The target was a putative acyl carrier protein from Mycobacteriales: METLSPQFDARIRSVLDKLGKMPVAASDIDSASDLYDSGLTSHSSVNVMIGLEDEFDIEFPDSMLQKSTFASIDAISAAVSQLAG

The starting binder was a nanobody, numbered here sequentially along its chain: QLQLQESGPGLVKPSETLSLTCTVSGGSISDRRYLWGWIRQPPGKGLEWIGDILSPNFPNYNPSLENRVTISVDTSKNQFSLKLSSVTAADTAVYYCARFVLDLGSEATIDVRGQGTLVTVSS

Modelled complex:
């Protein structure tokens, strides 16, 4: 199983554009870059988590409820791949 | 009928740690639909958000206070707490615990609030 999927990447970026409230478009963010450095806030990361659950029809377990899970597009993709997979 | 009740000392000496507990009844602090946290109102001023918490490892703090604030959860007692270190007279305020709802694409809003407790910082 790959840790990054092209179909997940586009859907993740769409959720970030809708809910992340960042000053840059998700298409302009490198997948390994720290999203909090790109403008993701603590509260917007909770909204992104909820949006990802809706988008992928998944539920993040308690062990993933931490800021590092949502710290980059790569990190989100890894978590979604594990849960959707 | 969710209820929130603050408890803790009403007087704290400068440089010490302010410590408050919020007891939740009529609901569970483990409910992931909500954030649990603290606001305060200094005398004659508006409300200031201190912070809130989704889960033990997912706190959210006001950047102006984050170096001094810890919010913790005790699920066994259905309680959450505030610790604010190195207090000064500027930290004198009415402190409220609260349940917050986060609308997708919006800011957190207070859903339920405690009655508030005055904490005075004085030598």
């Amino acid at each position: 199983m790959e840790t990054l999927s092209p179909q997940f990447d586009a859907r993740i970026r769409s959720v970030l554009d809708k809910l992340g409230k960042m000053p840059v478009a998700a298409s302009d963010i490198d997948s390994a870059s720290d999203l909090y450095d790109s403008g993701l806030t603590s509260h917007s990361s909770v909204n992104v988590m909820i949006g990802l659950e809706d988008e992928f029809d998944i539920e993040f377990p308690d062990s993933m409820l931490q800021k590092s899970t949502f710290a980059s597009i790569d990190a989100i993709s890894a978590a979604v791949s594990q849960l959707a997979g | 009928q969710l209820q929130l009740q603050e408890s803790g000392p009403g007087l704290v000496k400068p440089s010490e740690t302010l410590s408050l507990t919020c007891t939740v009844s009529g609901g569970s602090i483990s409910d992931r639909r909500y954030l649990w946290g603290w606001i305060r109102q200094p005398p004659g001023k508006g409300l200031e958000w201190i912070g809130d918490i989704l889960s033990p490892n997912f706190p959210n703090y006001n950047p102006s206070l984050e170096n001094r604030v810890t919010i913790s959860v005790d699920t066994s007692k259905n309680q959450f707490s505030l610790k604010l270190s190195s207090v000064t007279a500027a930290d004198t305020a009415v402190y409220y615990c609260a349940r917050f709802v986060l609308d997708l694409g919006s800011e957190a809003t207070i859903d339920v609030r405690g009655q508030g407790t005055l904490v005075t910082v004085s030598s």

All structures and outcomes were computed rather than measured, with each effect resting on how a predicted interface was rated.

The first round made the replacement F58W in the binder's CDR2 loop. The short version: better predicted binding. Phenylalanine had rested against the target's S45, V46, L65, Q66, K67 and F70. Tryptophan kept those neighbours and also reached M49, so its larger ring probably filled this partly hydrophobic patch more completely. Elsewhere, binder S106 gained a hydrogen bond to target N47, while binder L54 and L104 lost some packing. F58W was carried forward.

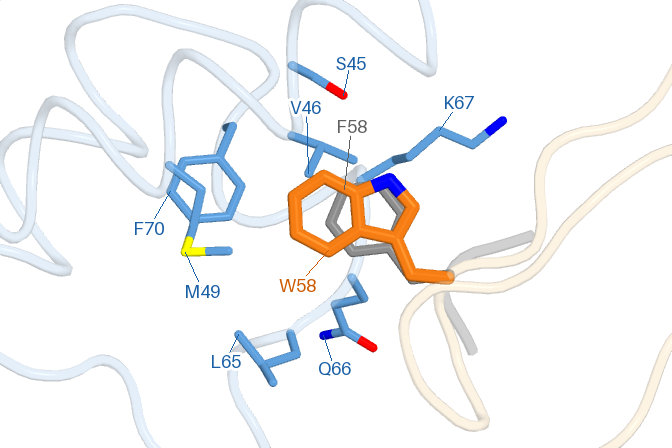
F58W, with the old side chain in gray, the new one in orange, and target S45, V46, M49, L65, Q66, K67 and F70 in blue. In every panel, a dashed line is a polar contact in that particular model; the discussion ignores those that don't recur across predictions.

With W58Q/D103I in place, the binder was predicted to bind far worse than the best design so far. W58 had covered the patch around target V46 and L65, and the backbone of D103, in CDR3, had hydrogen-bonded to target N47. The variant could not be placed reliably on the target, and this round alone could not separate the two replacements.

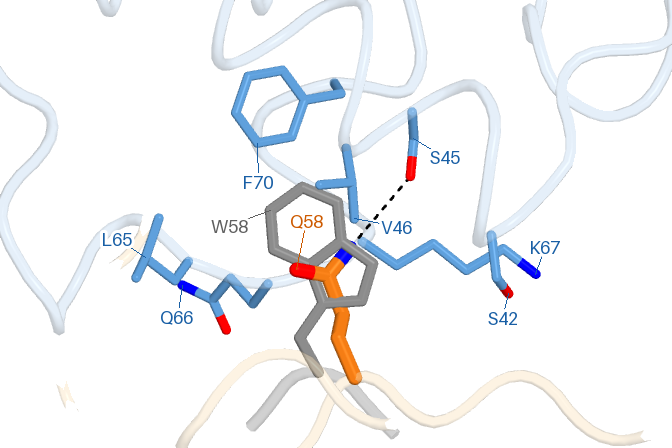
W58Q, with target residues including S45, V46, L65 and F70.

Tried by itself, W58Q seemed in the prediction to bind far less strongly than the best design so far. Again no dependable pose emerged, so losing tryptophan was enough to do the damage. Polar, flexible glutamine presumably could not stand in for a broad aromatic face.

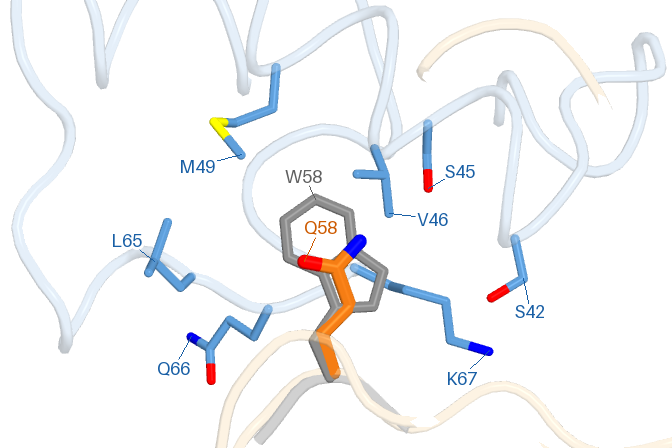
The W58Q variant laid onto the earlier pose, with target residues including V46, M49 and L65.

The short version for L102Y/S106I, both in CDR3: much worse predicted binding. L102 had lain against target H43, V46 and N47, whereas tyrosine hydrogen-bonded to the H43 backbone and leaned on N47 and I50. Isoleucine gave up serine's contacts with target H43, S44 and N47 and only grazed K21. The backbone bond from binder D103 to target N47 also went. Either replacement could have been responsible.

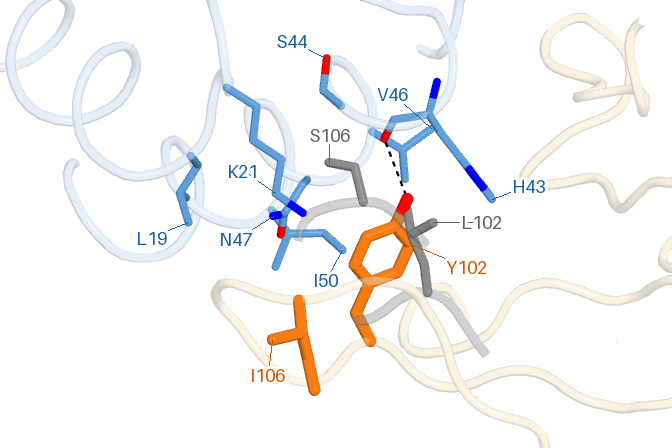
L102Y/S106I, with target residues including K21, H43, N47 and I50.

With S55K/L102W, spanning CDR2 and CDR3, modelled binding was far worse. Serine had only brushed target L65, while lysine pressed against it and formed a salt bridge with D62. Tryptophan kept leucine's partners and added target I50. Despite these and other gains, binder D103 and S106 both lost their hydrogen bonds to target N47, which may have mattered more.

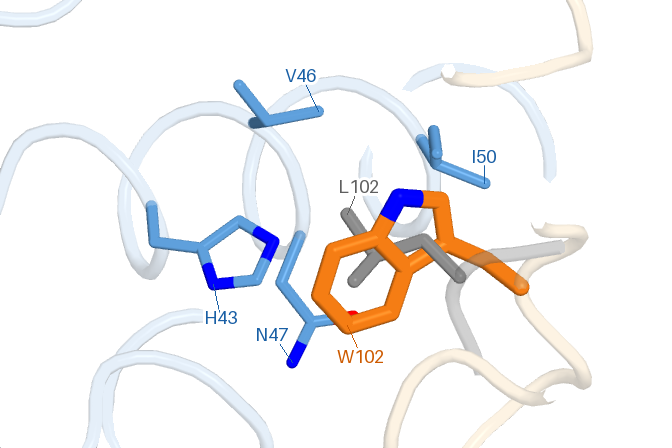
L102W, with the old binder laid onto the new pose beside target H43, V46, N47 and I50.

The CDR2 variant L54D appeared, by prediction, to bind far less strongly than the best design so far. Leucine had made light contact with target V46 and M49, and the aspartate variant had no trustworthy pose. A charge beside those hydrophobic side chains would probably have had to shed water without finding a partner.

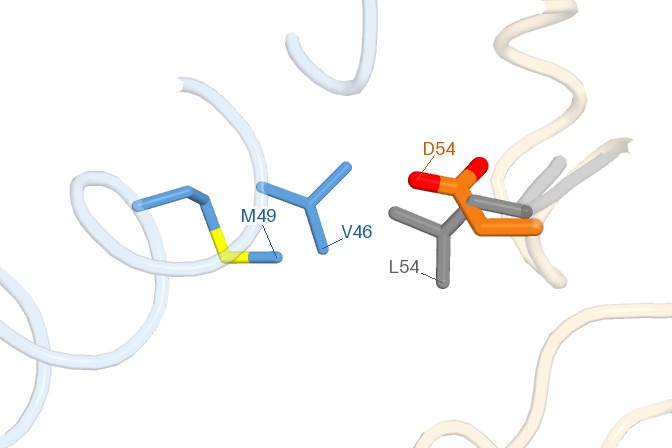
The L54D variant laid onto the earlier pose, with target V46 and M49.

For S106L, the short version was weaker predicted binding. Serine had nestled against target H43 and S44 and hydrogen-bonded to N47. Leucine, bulkier and lacking a hydroxyl, merely skimmed N47. Binder D103 lost its backbone bond to that residue too, although binder G105 gained one to target K21. The site seemed to suit a small polar side chain.

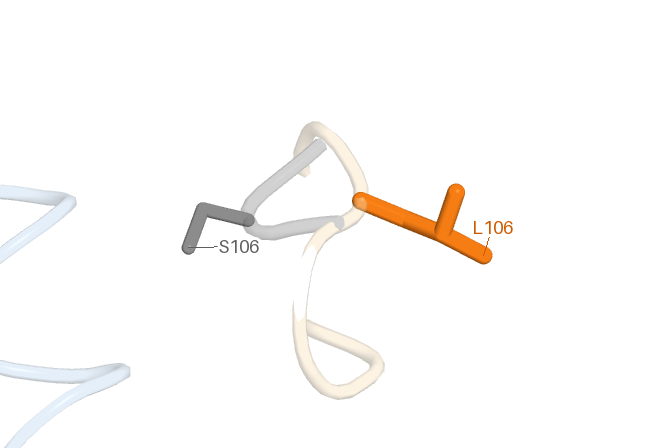
S106L, with the old binder laid onto the new pose and no target residue near enough to draw.

With L102I in place, the binder was expected to bind worse. Isoleucine touched target I50 instead of H43, V46 and N47, and the hydrogen bonds from binder D103 and S106 to N47 disappeared. The two side chains are the same size, so shape was the likely issue: branching nearer the backbone may have shifted the loop.

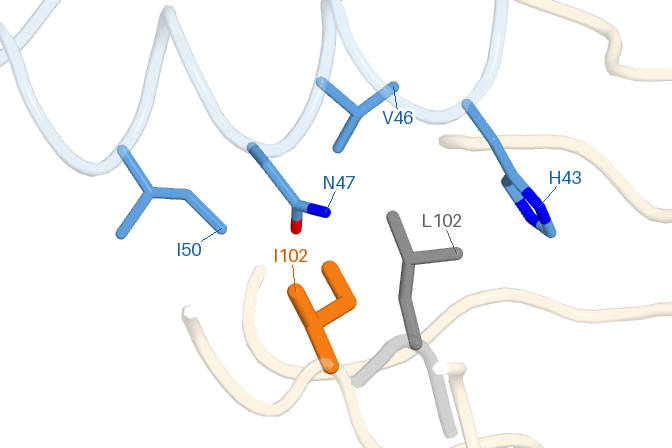
L102I, with target H43, V46, N47 and I50.

The next round's CDR3 variant, D103T/G105D, seemed in the prediction to bind more strongly than the best design so far. Threonine preserved the backbone hydrogen bond to target N47. Where glycine had scarcely reached target K21, aspartate formed a salt bridge with it. That charge pairing was a plausible source of the gain, though neither replacement was tested alone. Both were carried forward alongside F58W.

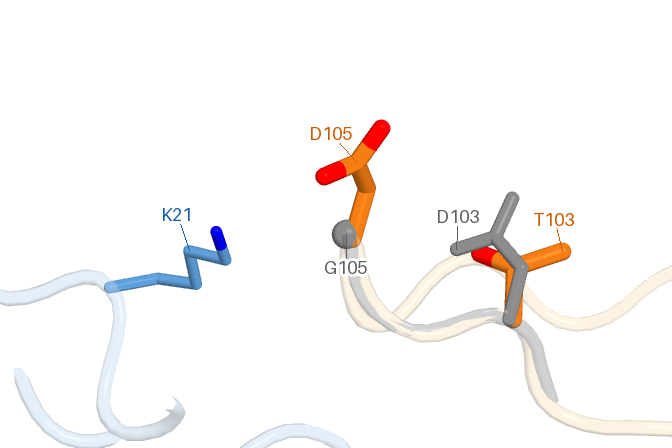
D103T/G105D, with target K21.

The short version for L54Q/W58H: far weaker predicted binding. These CDR2 positions had both faced target V46, M49 and L65, and the variant gave no reliable pose to inspect. Making both more polar, while shrinking the ring at 58, probably left that hydrophobic surface poorly matched.

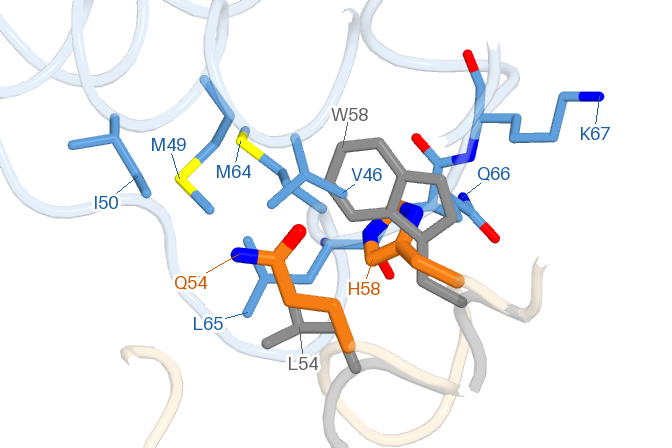
The L54Q/W58H variant laid onto the earlier pose, with target residues including V46, M49 and L65.

With L54V in place, computed binding was worse. Leucine had lightly touched target V46, M49 and L65, while valine settled against V46 alone. Binder S55 gained packing and a hydrogen bond with target L65, but binder P56 lost contact with target D62. Valine was hydrophobic, yet perhaps too short to span the patch.

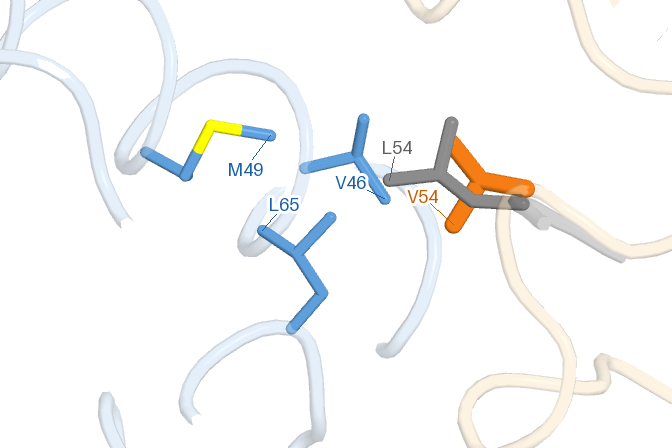
L54V, with target V46, M49 and L65.

The I29V variant, altered in CDR1, appeared in the prediction to bind about as strongly as the best design so far. Neither side chain made lasting contact with the target, which likely explained why trimming it mattered little. It was not kept.

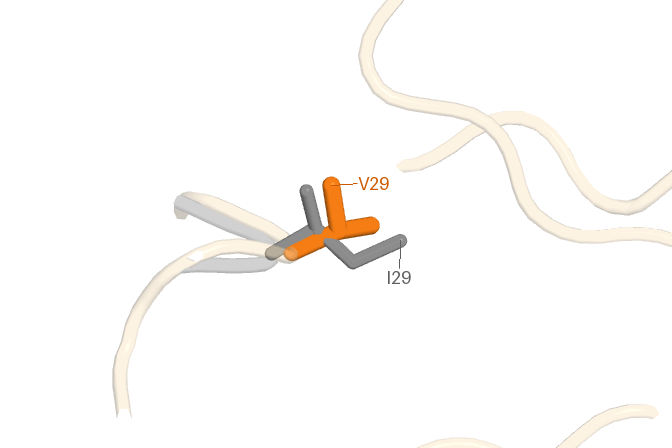
I29V, with no target residue near enough to draw.

For P56Y in CDR2, the short version was worse predicted binding. Proline had sat against target D62, whereas tyrosine found no stable partner. The cost may have come from that lost contact, or from removing the rigidity that proline gives a loop.

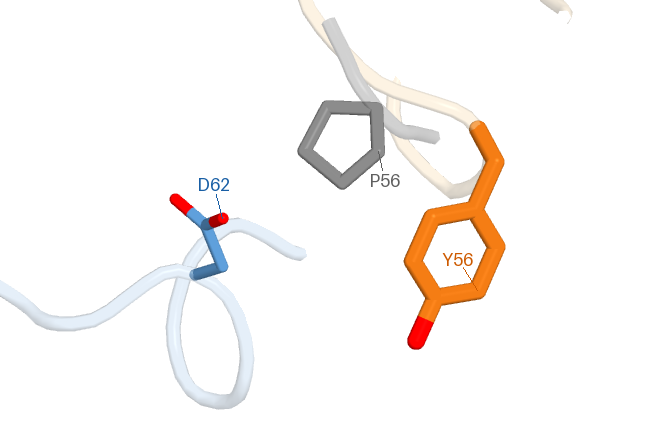
P56Y, with target D62.

With L54F in place, the binder was predicted to bind better. Phenylalanine turned leucine's glancing contacts with target V46, M49 and L65 into real packing. Nearby, binder S55 gained a hydrogen bond to the backbone of target L65, and binder W58 gained bonds to target S45 and the S42 backbone, though binder P56 left target D62. Together with the aspartate and valine results, this suggested a hydrophobic space with room for a ring. L54F was carried forward.

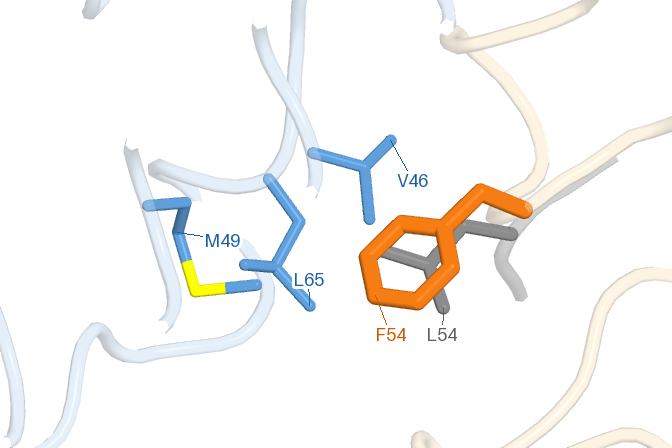
L54F, with target V46, M49 and L65.

The I29V/L104Y variant seemed, as modelled, to bind about as strongly as the best design so far. Binder position 29 still had no consistent target contact. In CDR3, leucine had brushed target L19, K21 and N47, while tyrosine lay more firmly on L19. That closer contact brought no evident benefit, and the pair was dropped.

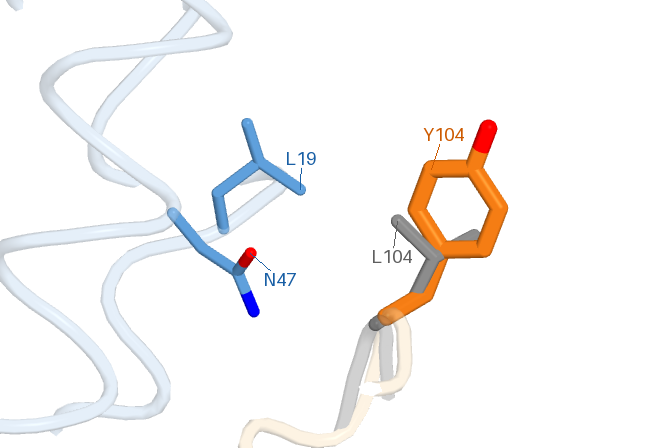
L104Y, with target L19 and N47.

The short version for S106R: much worse predicted binding. Arginine lost serine's fit against target H43 and S44 and its hydrogen bond to N47, only grazing K21. The salt bridges from binder D105 to target K21 and from binder R32 to target D62 also vanished. As with leucine, a larger side chain apparently did not fit, and positive charge near K21 may have added to the cost.

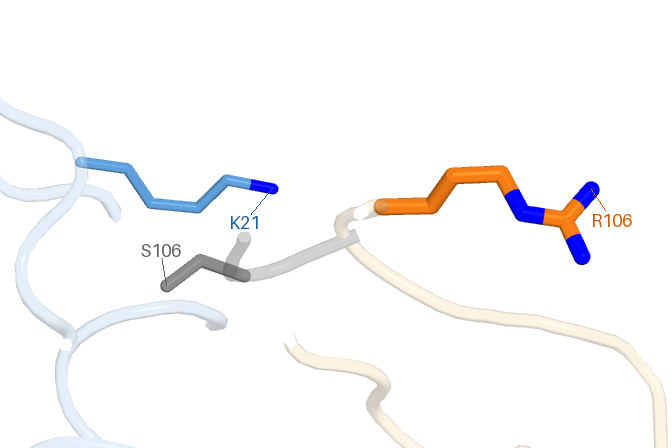
S106R, with the old binder laid onto the new pose beside target K21.

The best design overall carried L54F/F58W/D103T/G105D, had a confidently modelled interface, and was predicted to bind far better than the start: QLQLQESGPGLVKPSETLSLTCTVSGGSISDRRYLWGWIRQPPGKGLEWIGDIFSPNWPNYNPSLENRVTISVDTSKNQFSLKLSSVTAADTAVYYCARFVLTLDSEATIDVRGQGTLVTVSS

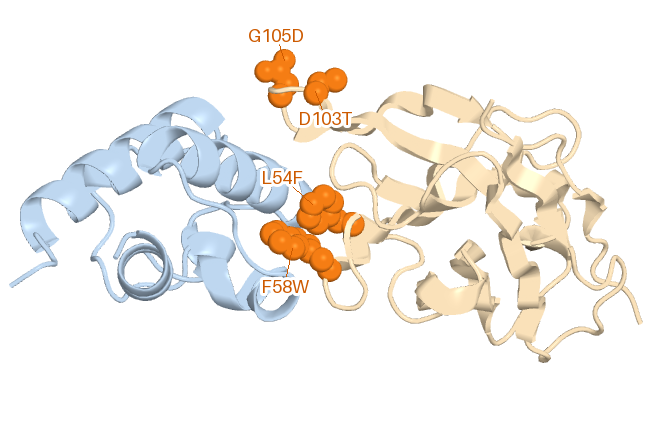
The whole final complex, with the target in pale blue, the binder in pale orange and the changed side chains as orange spheres.

Against this target, the predictions favored large aromatic side chains in CDR2: phenylalanine at binder position 54 and tryptophan at 58, covering the surface around target V46, M49 and L65. In CDR3 they favored leucine at 102, a small hydrogen-bonding serine at 106, and a backbone at 103 positioned to bond with target N47. Aspartate at 105, introduced together with threonine at 103, supplied a negative charge opposite target K21.

Other parts of the interface were never varied. Binder R32 formed salt bridges with target E53, E59 and D62, and binder W49, D52 and N60 gathered around target H43.

The predictions argued against aspartate or a shorter hydrophobic side chain at binder position 54, glutamine at 58, tyrosine at 56, isoleucine at 102 and bulk at 106. Extra contacts were not enough in themselves: every variant seen to lose a hydrogen bond to target N47 was predicted to bind worse, whatever it gained elsewhere.